Researcher: The target is the auto-transporter adhesin head GIN domain-containing protein from an unclassified Hydrotalea.

Target sequence: MSDLFIHTKAGVDIEEAKNMQLNNFHLNVQETKPVVYILNSSAIYFNKFEFNKNTQLLLEVQGGRTKNIVLKNTSLQNSIQVLKTGFGANKNVVQLN

Starting minibinder: SRKELKVTLTVDENGEVAFENAPSAELEELLRKLFPRQIRELAEEARKNGKPAEEEFTVTVDEDN

Co-folded model of the target and the binder:
Amino acid sequence: MSDLFIHTKAGVDIEEAKNMQLNNFHLNVQETKPVVYILNSSAIYFNKFEFNKNTQLLLEVQGGRTKNIVLKNTSLQNSIQVLKTGFGANKNVVQLN
Amino acid sequence: SRKELKVTLTVDENGEVAFENAPSAELEELLRKLFPRQIRELAEEARKNGKPAEEEFTVTVDEDN
């Protein structure tokens, strides 16, 4: 499976996950704040991530156990705000391009 | 080419989760990892109403020759 397109109401939630790779992932959601929520997860990799135009918030990242969140080859121009962190997550746990 | 599928996520009143029309077991496992909050919301709805709750979403997979 080379490309995966998901059309749904709410964005995705990644909770207590480890070592996820999402390559060529296309997400079209009605609720774009956030498109991706990440809680206490590590080694989460997006490569060639496509998402809604006019996205309000792309990534919301929370929790002190969160680390190694990486986006590569991903245009961020569709987002009004790219990243919001909280509840122990520092912005430096996220690498963008 | 792309193949469009309507996938139904159902959670019954006992908390049992099922996917209808998912194209593979691998995609089903991925969807469980990507929508835990939706699963919890459906489980709460099903428990409150005493009957299964469901939501439908569209998944498109790209097929290579």

Modeller: All the structures and binding effects here come from computational prediction, not laboratory measurement.

Researcher: Does L31R+P36M+D62F gain or lose affinity? In the binder, Leu31 grazes target Ile6, Pro36 rests against target Asp13 and Glu15, and Asp62 sits near the like charge of target Asp3.

Modeller: It is predicted to lose a great deal. No reliable bound arrangement emerges, so the contacts can't explain why. Putting a charge in place of a leucine, or removing a rigid proline, could each disturb the binding face.

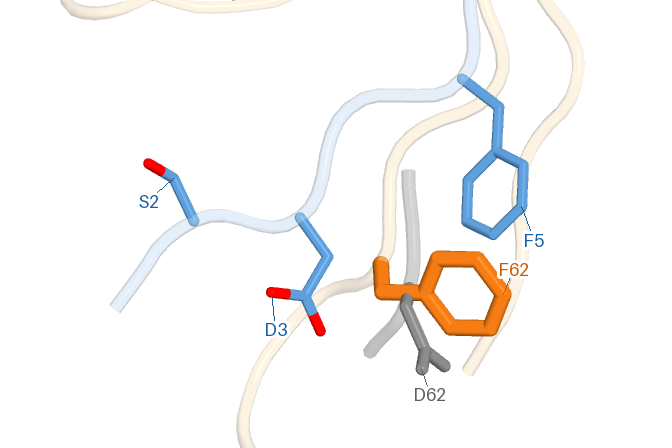
D62F near target Ser2, Asp3 and Phe5, with the old side chain gray, the new one orange and target residues blue. Each close-up shows one of several predicted models, with close polar atoms joined by dashes; a bond that most other predictions lack is treated as absent in the text.

Researcher: What would you anticipate from L30Y+E55D? Leu30, in the binder's first helix, lies against target Leu22, while Glu55 in its third strand brushes target Thr8 and Lys9.

Modeller: A decline in predicted binding. Tyr30 reaches target Met1, Met20 and Leu22 and hydrogen-bonds to the Gln21 backbone, while the shorter Asp55 loses touch. Extra contacts need not mean a better fit.

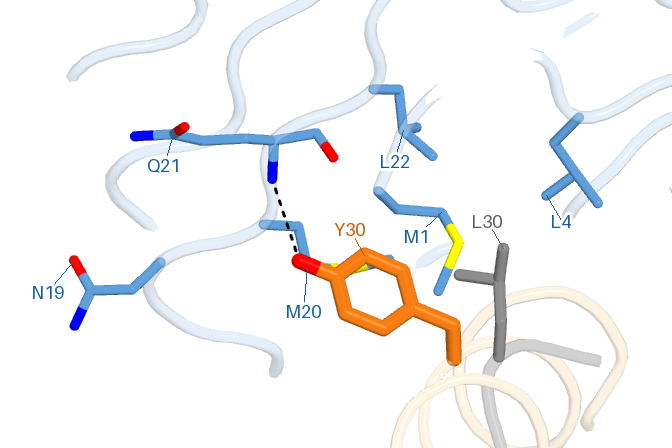
L30Y among target Met1, Leu4, Met20, Gln21 and Leu22.

Researcher: Suppose R2Q+K33T+L34D were present. Binder Arg2 leans on target Phe5, Lys33 on target Met20, and Leu34 on target Val12, Ile14 and Phe25, with a backbone hydrogen bond to Asp13. Would it bind more poorly?

Modeller: Yes, far more poorly in the prediction, and no trustworthy complex forms. I suspect Asp34, since burying a carboxylate among greasy side chains is costly, but the three mutations aren't separated.

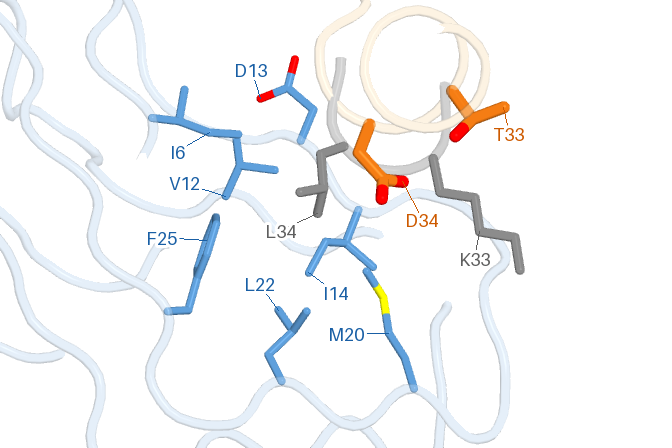
L34D and K33T beside target Val12, Asp13, Ile14, Met20 and Phe25.

Researcher: Does R40N+T60I do anything to binding? Arg40, in the binder's second helix, forms a salt bridge with target Glu15. Thr60, in its third strand, meets target Phe5 through both side chain and backbone.

Modeller: Not really, it is modelled as neutral. Ile60 keeps both interactions, while the salt bridge and binder Pro36's contact with target Glu15 disappear. That bridge may be dispensable, unless isoleucine offsets its loss.

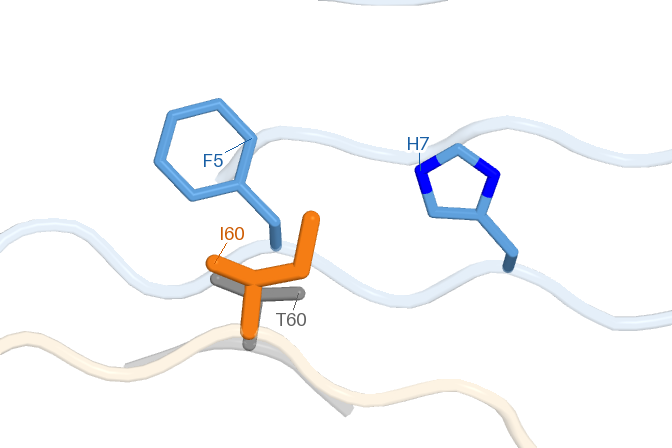
T60I next to target Phe5 and His7.

Researcher: Does T58N+D62P gain or lose affinity? Binder Thr58 shares a backbone hydrogen bond with target His7, and Asp62 is the acid near target Asp3.

Modeller: It gains greatly in predicted affinity and becomes the current lead. Asn58 keeps the backbone bond and Pro62 settles against target Asp3. Binder Glu26 and Leu30 pick up target Met1, and binder Phe35 reaches target Ala10. Relief of charge repulsion may help, though the mutant with Phe62 also removed that charge and fared badly. Proline's compact shape could matter, as could Asn58.

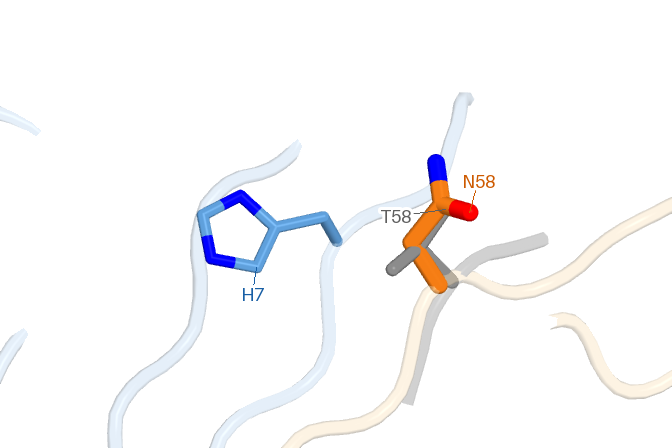
T58N alongside target His7.

Researcher: What would you expect if the current lead carried E26S+R40E+E55M? Binder Glu26 touches target Met1, Arg40 pairs with target Glu15, and Glu55 skims target Thr8 and Lys9.

Modeller: A steep predicted decline. Ser26 and Glu40 hold no lasting contact, and Met55 only grazes target Thr8. Binder Phe35 loses target Ala10, and binder Arg37 loses a salt bridge to target Glu31. Neutral asparagine was tolerated at position 40, so an acid there may be repelled by target Glu15.

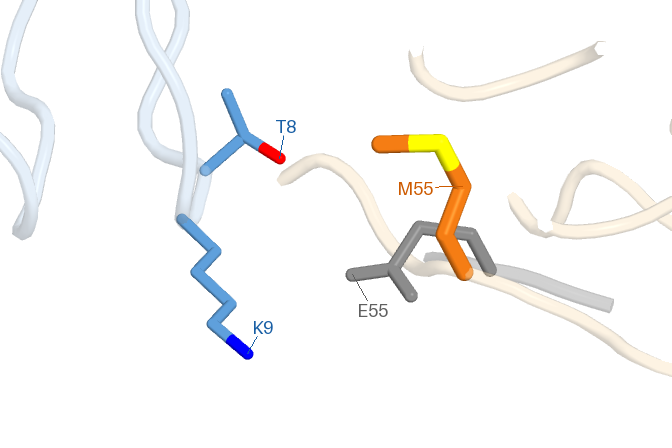
E55M near target Thr8 and Lys9.

Researcher: Would E4K+K33A+Q38R make it a poorer binder? Glu4, in the binder's first strand, has no stable contact, Lys33 lies against target Met20, and Gln38 in the second helix meets target Ala10.

Modeller: No, a better one by prediction, and this mutant becomes the current lead. Lys4 stays clear of the target and Arg38 keeps the Ala10 contact. Ala33 only brushes the surface, while binder Leu34 now also reaches target Met20. Alanine may make room while supporting the helix, and added positive charge may suit the target's nearby acids.

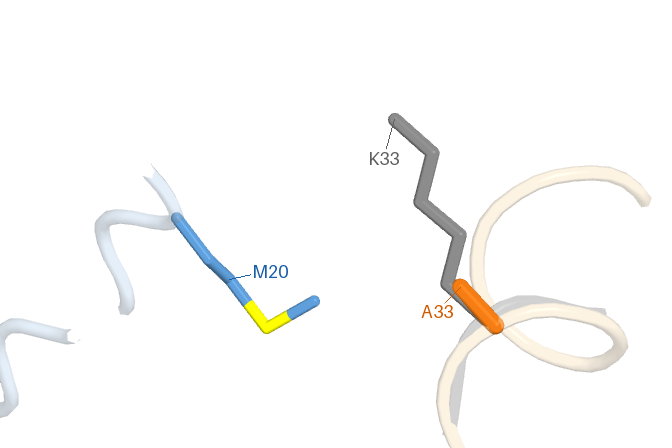
K33A beside target Met20.

Researcher: Does V7I+P36A+N58T affect binding at all? Binder Val7 has no regular contact, Pro36 starts the second helix against target Asp13 and Glu15, and Asn58 bonds to the backbone of target His7.

Modeller: Yes, it sharply weakens predicted binding. Ile7 remains out of contact and Thr58 adds packing against target His7, but Ala36 loses target Asp13. Binder Phe35 comes away from target Thr8, Ala10 and Val12, so the proline may help position its aromatic neighbour.

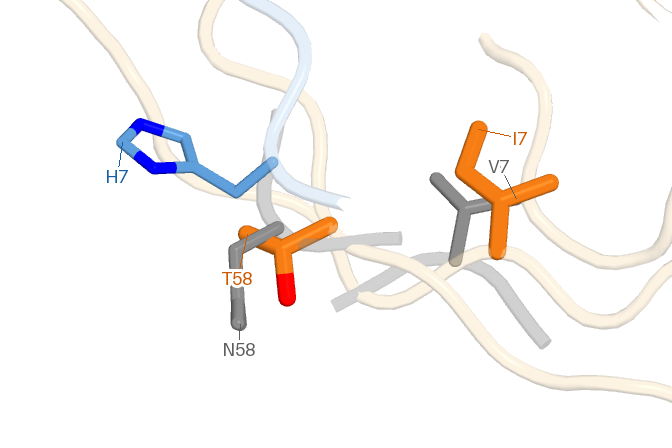
N58T and V7I, with target His7.

Researcher: Is affinity gained or lost with T60I+V61A? Binder Thr60 pairs with target Phe5, and Val61 lightly touches target Asp3 and Leu4.

Modeller: Lost, according to the model. The contacts are essentially unchanged and don't account for it. Ile60 appeared earlier in a neutral mutant, so I lean toward Ala61, which favours a strand less than valine does.

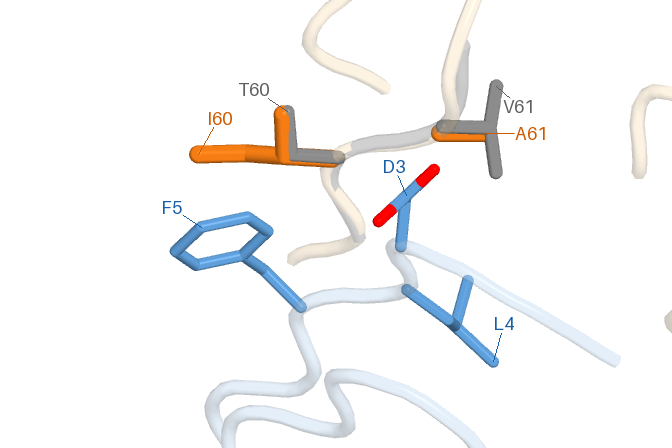
T60I and V61A opposite target Asp3, Leu4 and Phe5.

Researcher: What do you anticipate for T8V+P36A? Binder Thr8, in the first strand, doesn't engage the target, and Pro36 covers target Asp13 and Glu15.

Modeller: A large drop in computed affinity. Val8 makes no contact, and Ala36 again keeps only target Glu15. Binder Phe35 and Arg38 both leave target Ala10, and binder Arg37 parts from target Glu31. The proline's ring may brace this whole stretch.

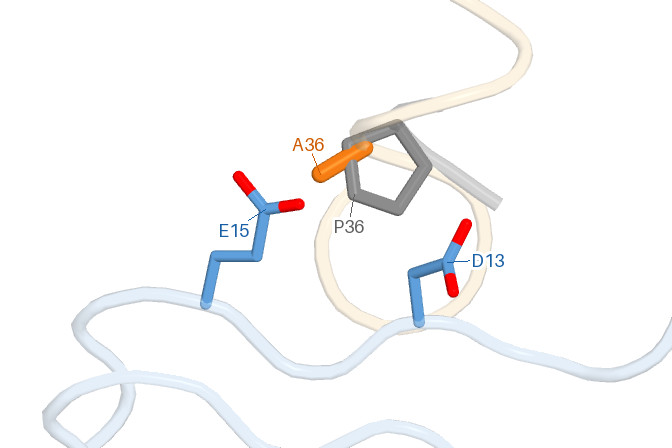
P36A facing target Asp13 and Glu15.

Researcher: Suppose we had E26R+L34Q. Binder Glu26 touches target Met1, and Leu34 nestles among target Val12, Ile14, Met20 and Phe25. Would binding be poorer?

Modeller: Yes, it is expected to be much poorer, with no convincing placement on the target. Both polar replacements for Leu34 now share that result, which suggests the patch needs a hydrophobic side chain, though neither came alone.

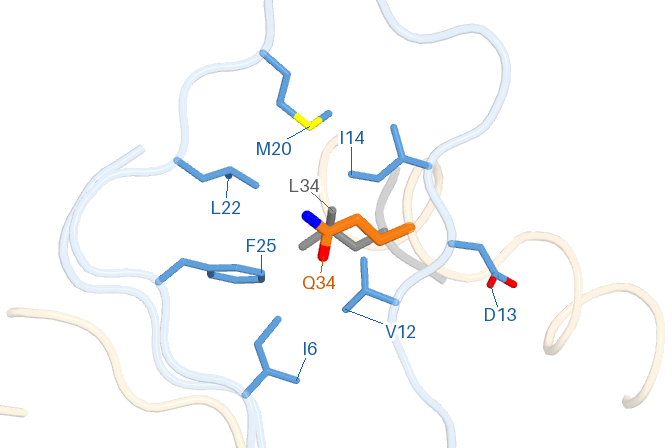
L34Q amid target Val12, Ile14, Met20 and Phe25.

Researcher: Does R2G+E56S change anything? Binder Arg2 lies against target Phe5, and Glu56 in the third strand makes a hydrogen bond involving backbone with target Thr8.

Modeller: Yes, modelled binding weakens greatly. Both positions lose their contacts, and binder Leu34 slips off target Met20. Glycine leaves nothing to cover the aromatic ring and may loosen the first strand, while Ser56 may let the strand pairing fray.

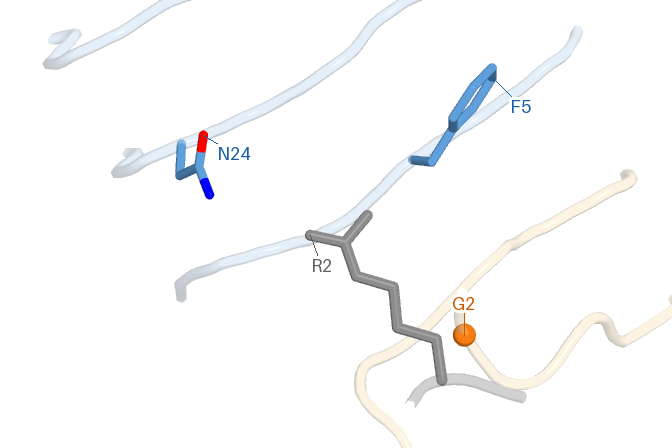
R2G near target Phe5 and Asn24.

Researcher: Does A25R+P36A raise or lower affinity? Ala25, in the binder's first helix, makes no sustained contact, and Pro36 sits on target Asp13 and Glu15.

Modeller: It lowers predicted affinity a long way. Arg25 finds no partner, Ala36 loses target Asp13, and binder Leu34 loses target Phe25. With different companions, P36A keeps appearing in heavy losses, which points to the proline without isolating it.

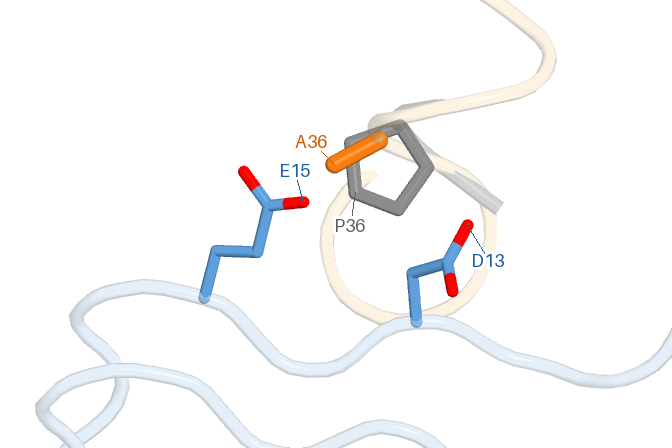
P36A with target Asp13 and Glu15.

Researcher: What outcome would you expect from N58T+T60I+D64P? Binder Asn58 and Thr60 pair with the backbone of target His7 and Phe5, while Asp64 in the tail is free of the target.

Modeller: A predicted decline. Both backbone bonds survive, Thr58 adds contact with target His7, and Pro64 touches nothing steadily. However, binder Glu56 loses its bond to target Thr8, and binder Phe35 loses target Ala10. Both mutants restoring Thr58 fall behind, hinting that asparagine seats the strand better.

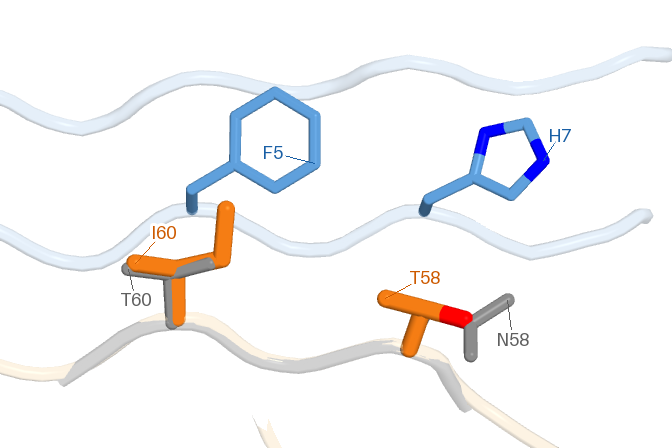
T60I and N58T along target Phe5 and His7.

Researcher: Would L30A+R37K give a poorer binder? Binder Leu30 touches target Met1, and Arg37 lies against target Asp13, forming salt bridges with it and Glu31.

Modeller: Yes, a poorer one in the model. Ala30 keeps target Met1, but binder Leu27 loses target Leu4 and binder Leu34 loses target Ile14. Lys37 still touches target Asp13 but forms neither bridge. Arginine's broad guanidinium group probably spans two acids better than lysine's single amine.

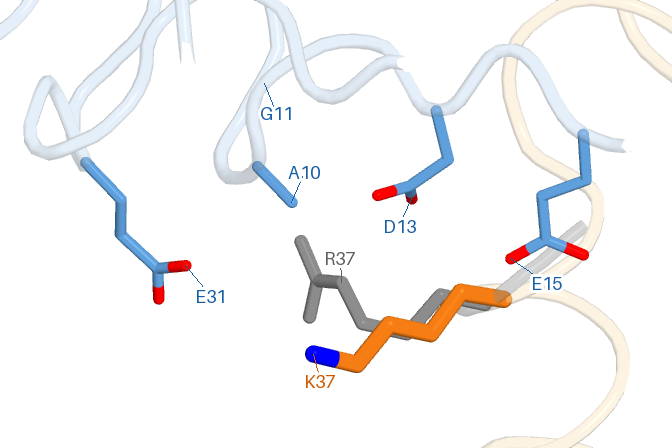
R37K near target Asp13, Glu15 and Glu31.

Researcher: Does A33G+E55I matter for binding? Binder Ala33 grazes target Asp13, Ile14 and Met20, and Glu55 skims target Thr8, Lys9 and Ala10.

Modeller: Yes, computed binding is much weaker. Gly33 loses target Met20, Ile55 loses contact altogether, and binder Leu34 leaves target Phe25. Glycine may destabilise the helix end that presents Leu34. Every Glu55 replacement also comes in a losing mutant, so its place near target Lys9 may matter.

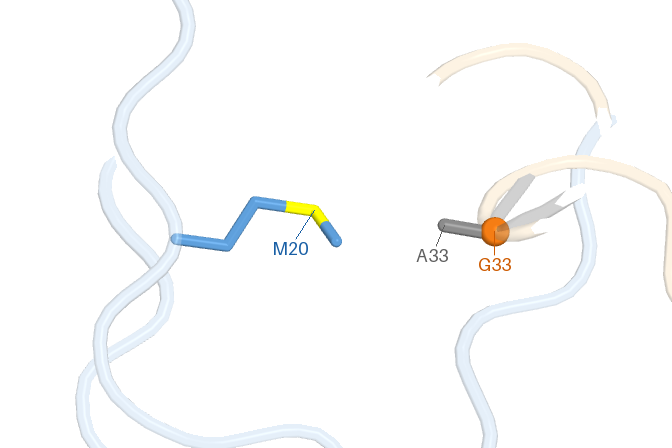
A33G beside target Met20.

Researcher: Which design is best overall?

Modeller: The one carrying T58N+D62P and E4K+K33A+Q38R. It is predicted to bind far better than the start, with a confidently modelled interface.

Final sequence: SRKKLKVTLTVDENGEVAFENAPSAELEELLRALFPRRIRELAEEARKNGKPAEEEFNVTVPEDN

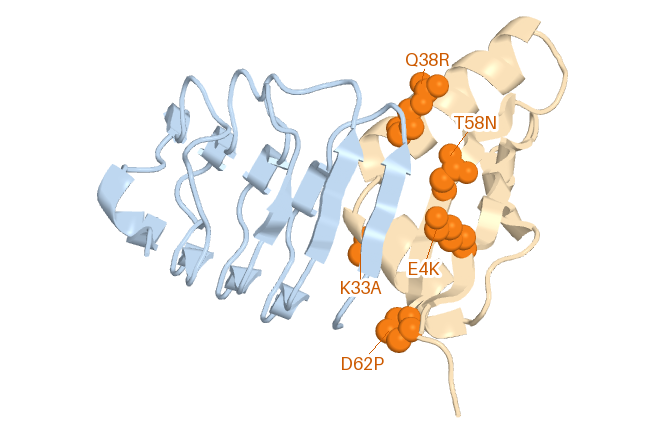
The final complex, with the target pale blue, the binder pale orange and side chains that differ from the start as orange spheres.

Researcher: What does this target want from a binder?

Modeller: The predictions favour a strand that pairs with target Phe5, His7 and Thr8, through binder Thr60, Asn58 and Glu56, with Arg2 covering target Phe5 and a compact, uncharged Pro62 beside target Asp3. They favour hydrophobic anchors: binder Leu34 against target Val12, Ile14, Met20 and Phe25, and binder Phe35 across target Ile6, Thr8 and Ala10 to Val12. Binder Ala33 and Pro36 appear to support those anchors, and binder Arg37 bridges target Asp13 and Glu31.

They disfavour polar residues at binder position 34, glycine at 2 or 33, an acid at 40, and replacing Pro36 or Glu55. Because the mutations always come in combination, each single-position preference remains an inference.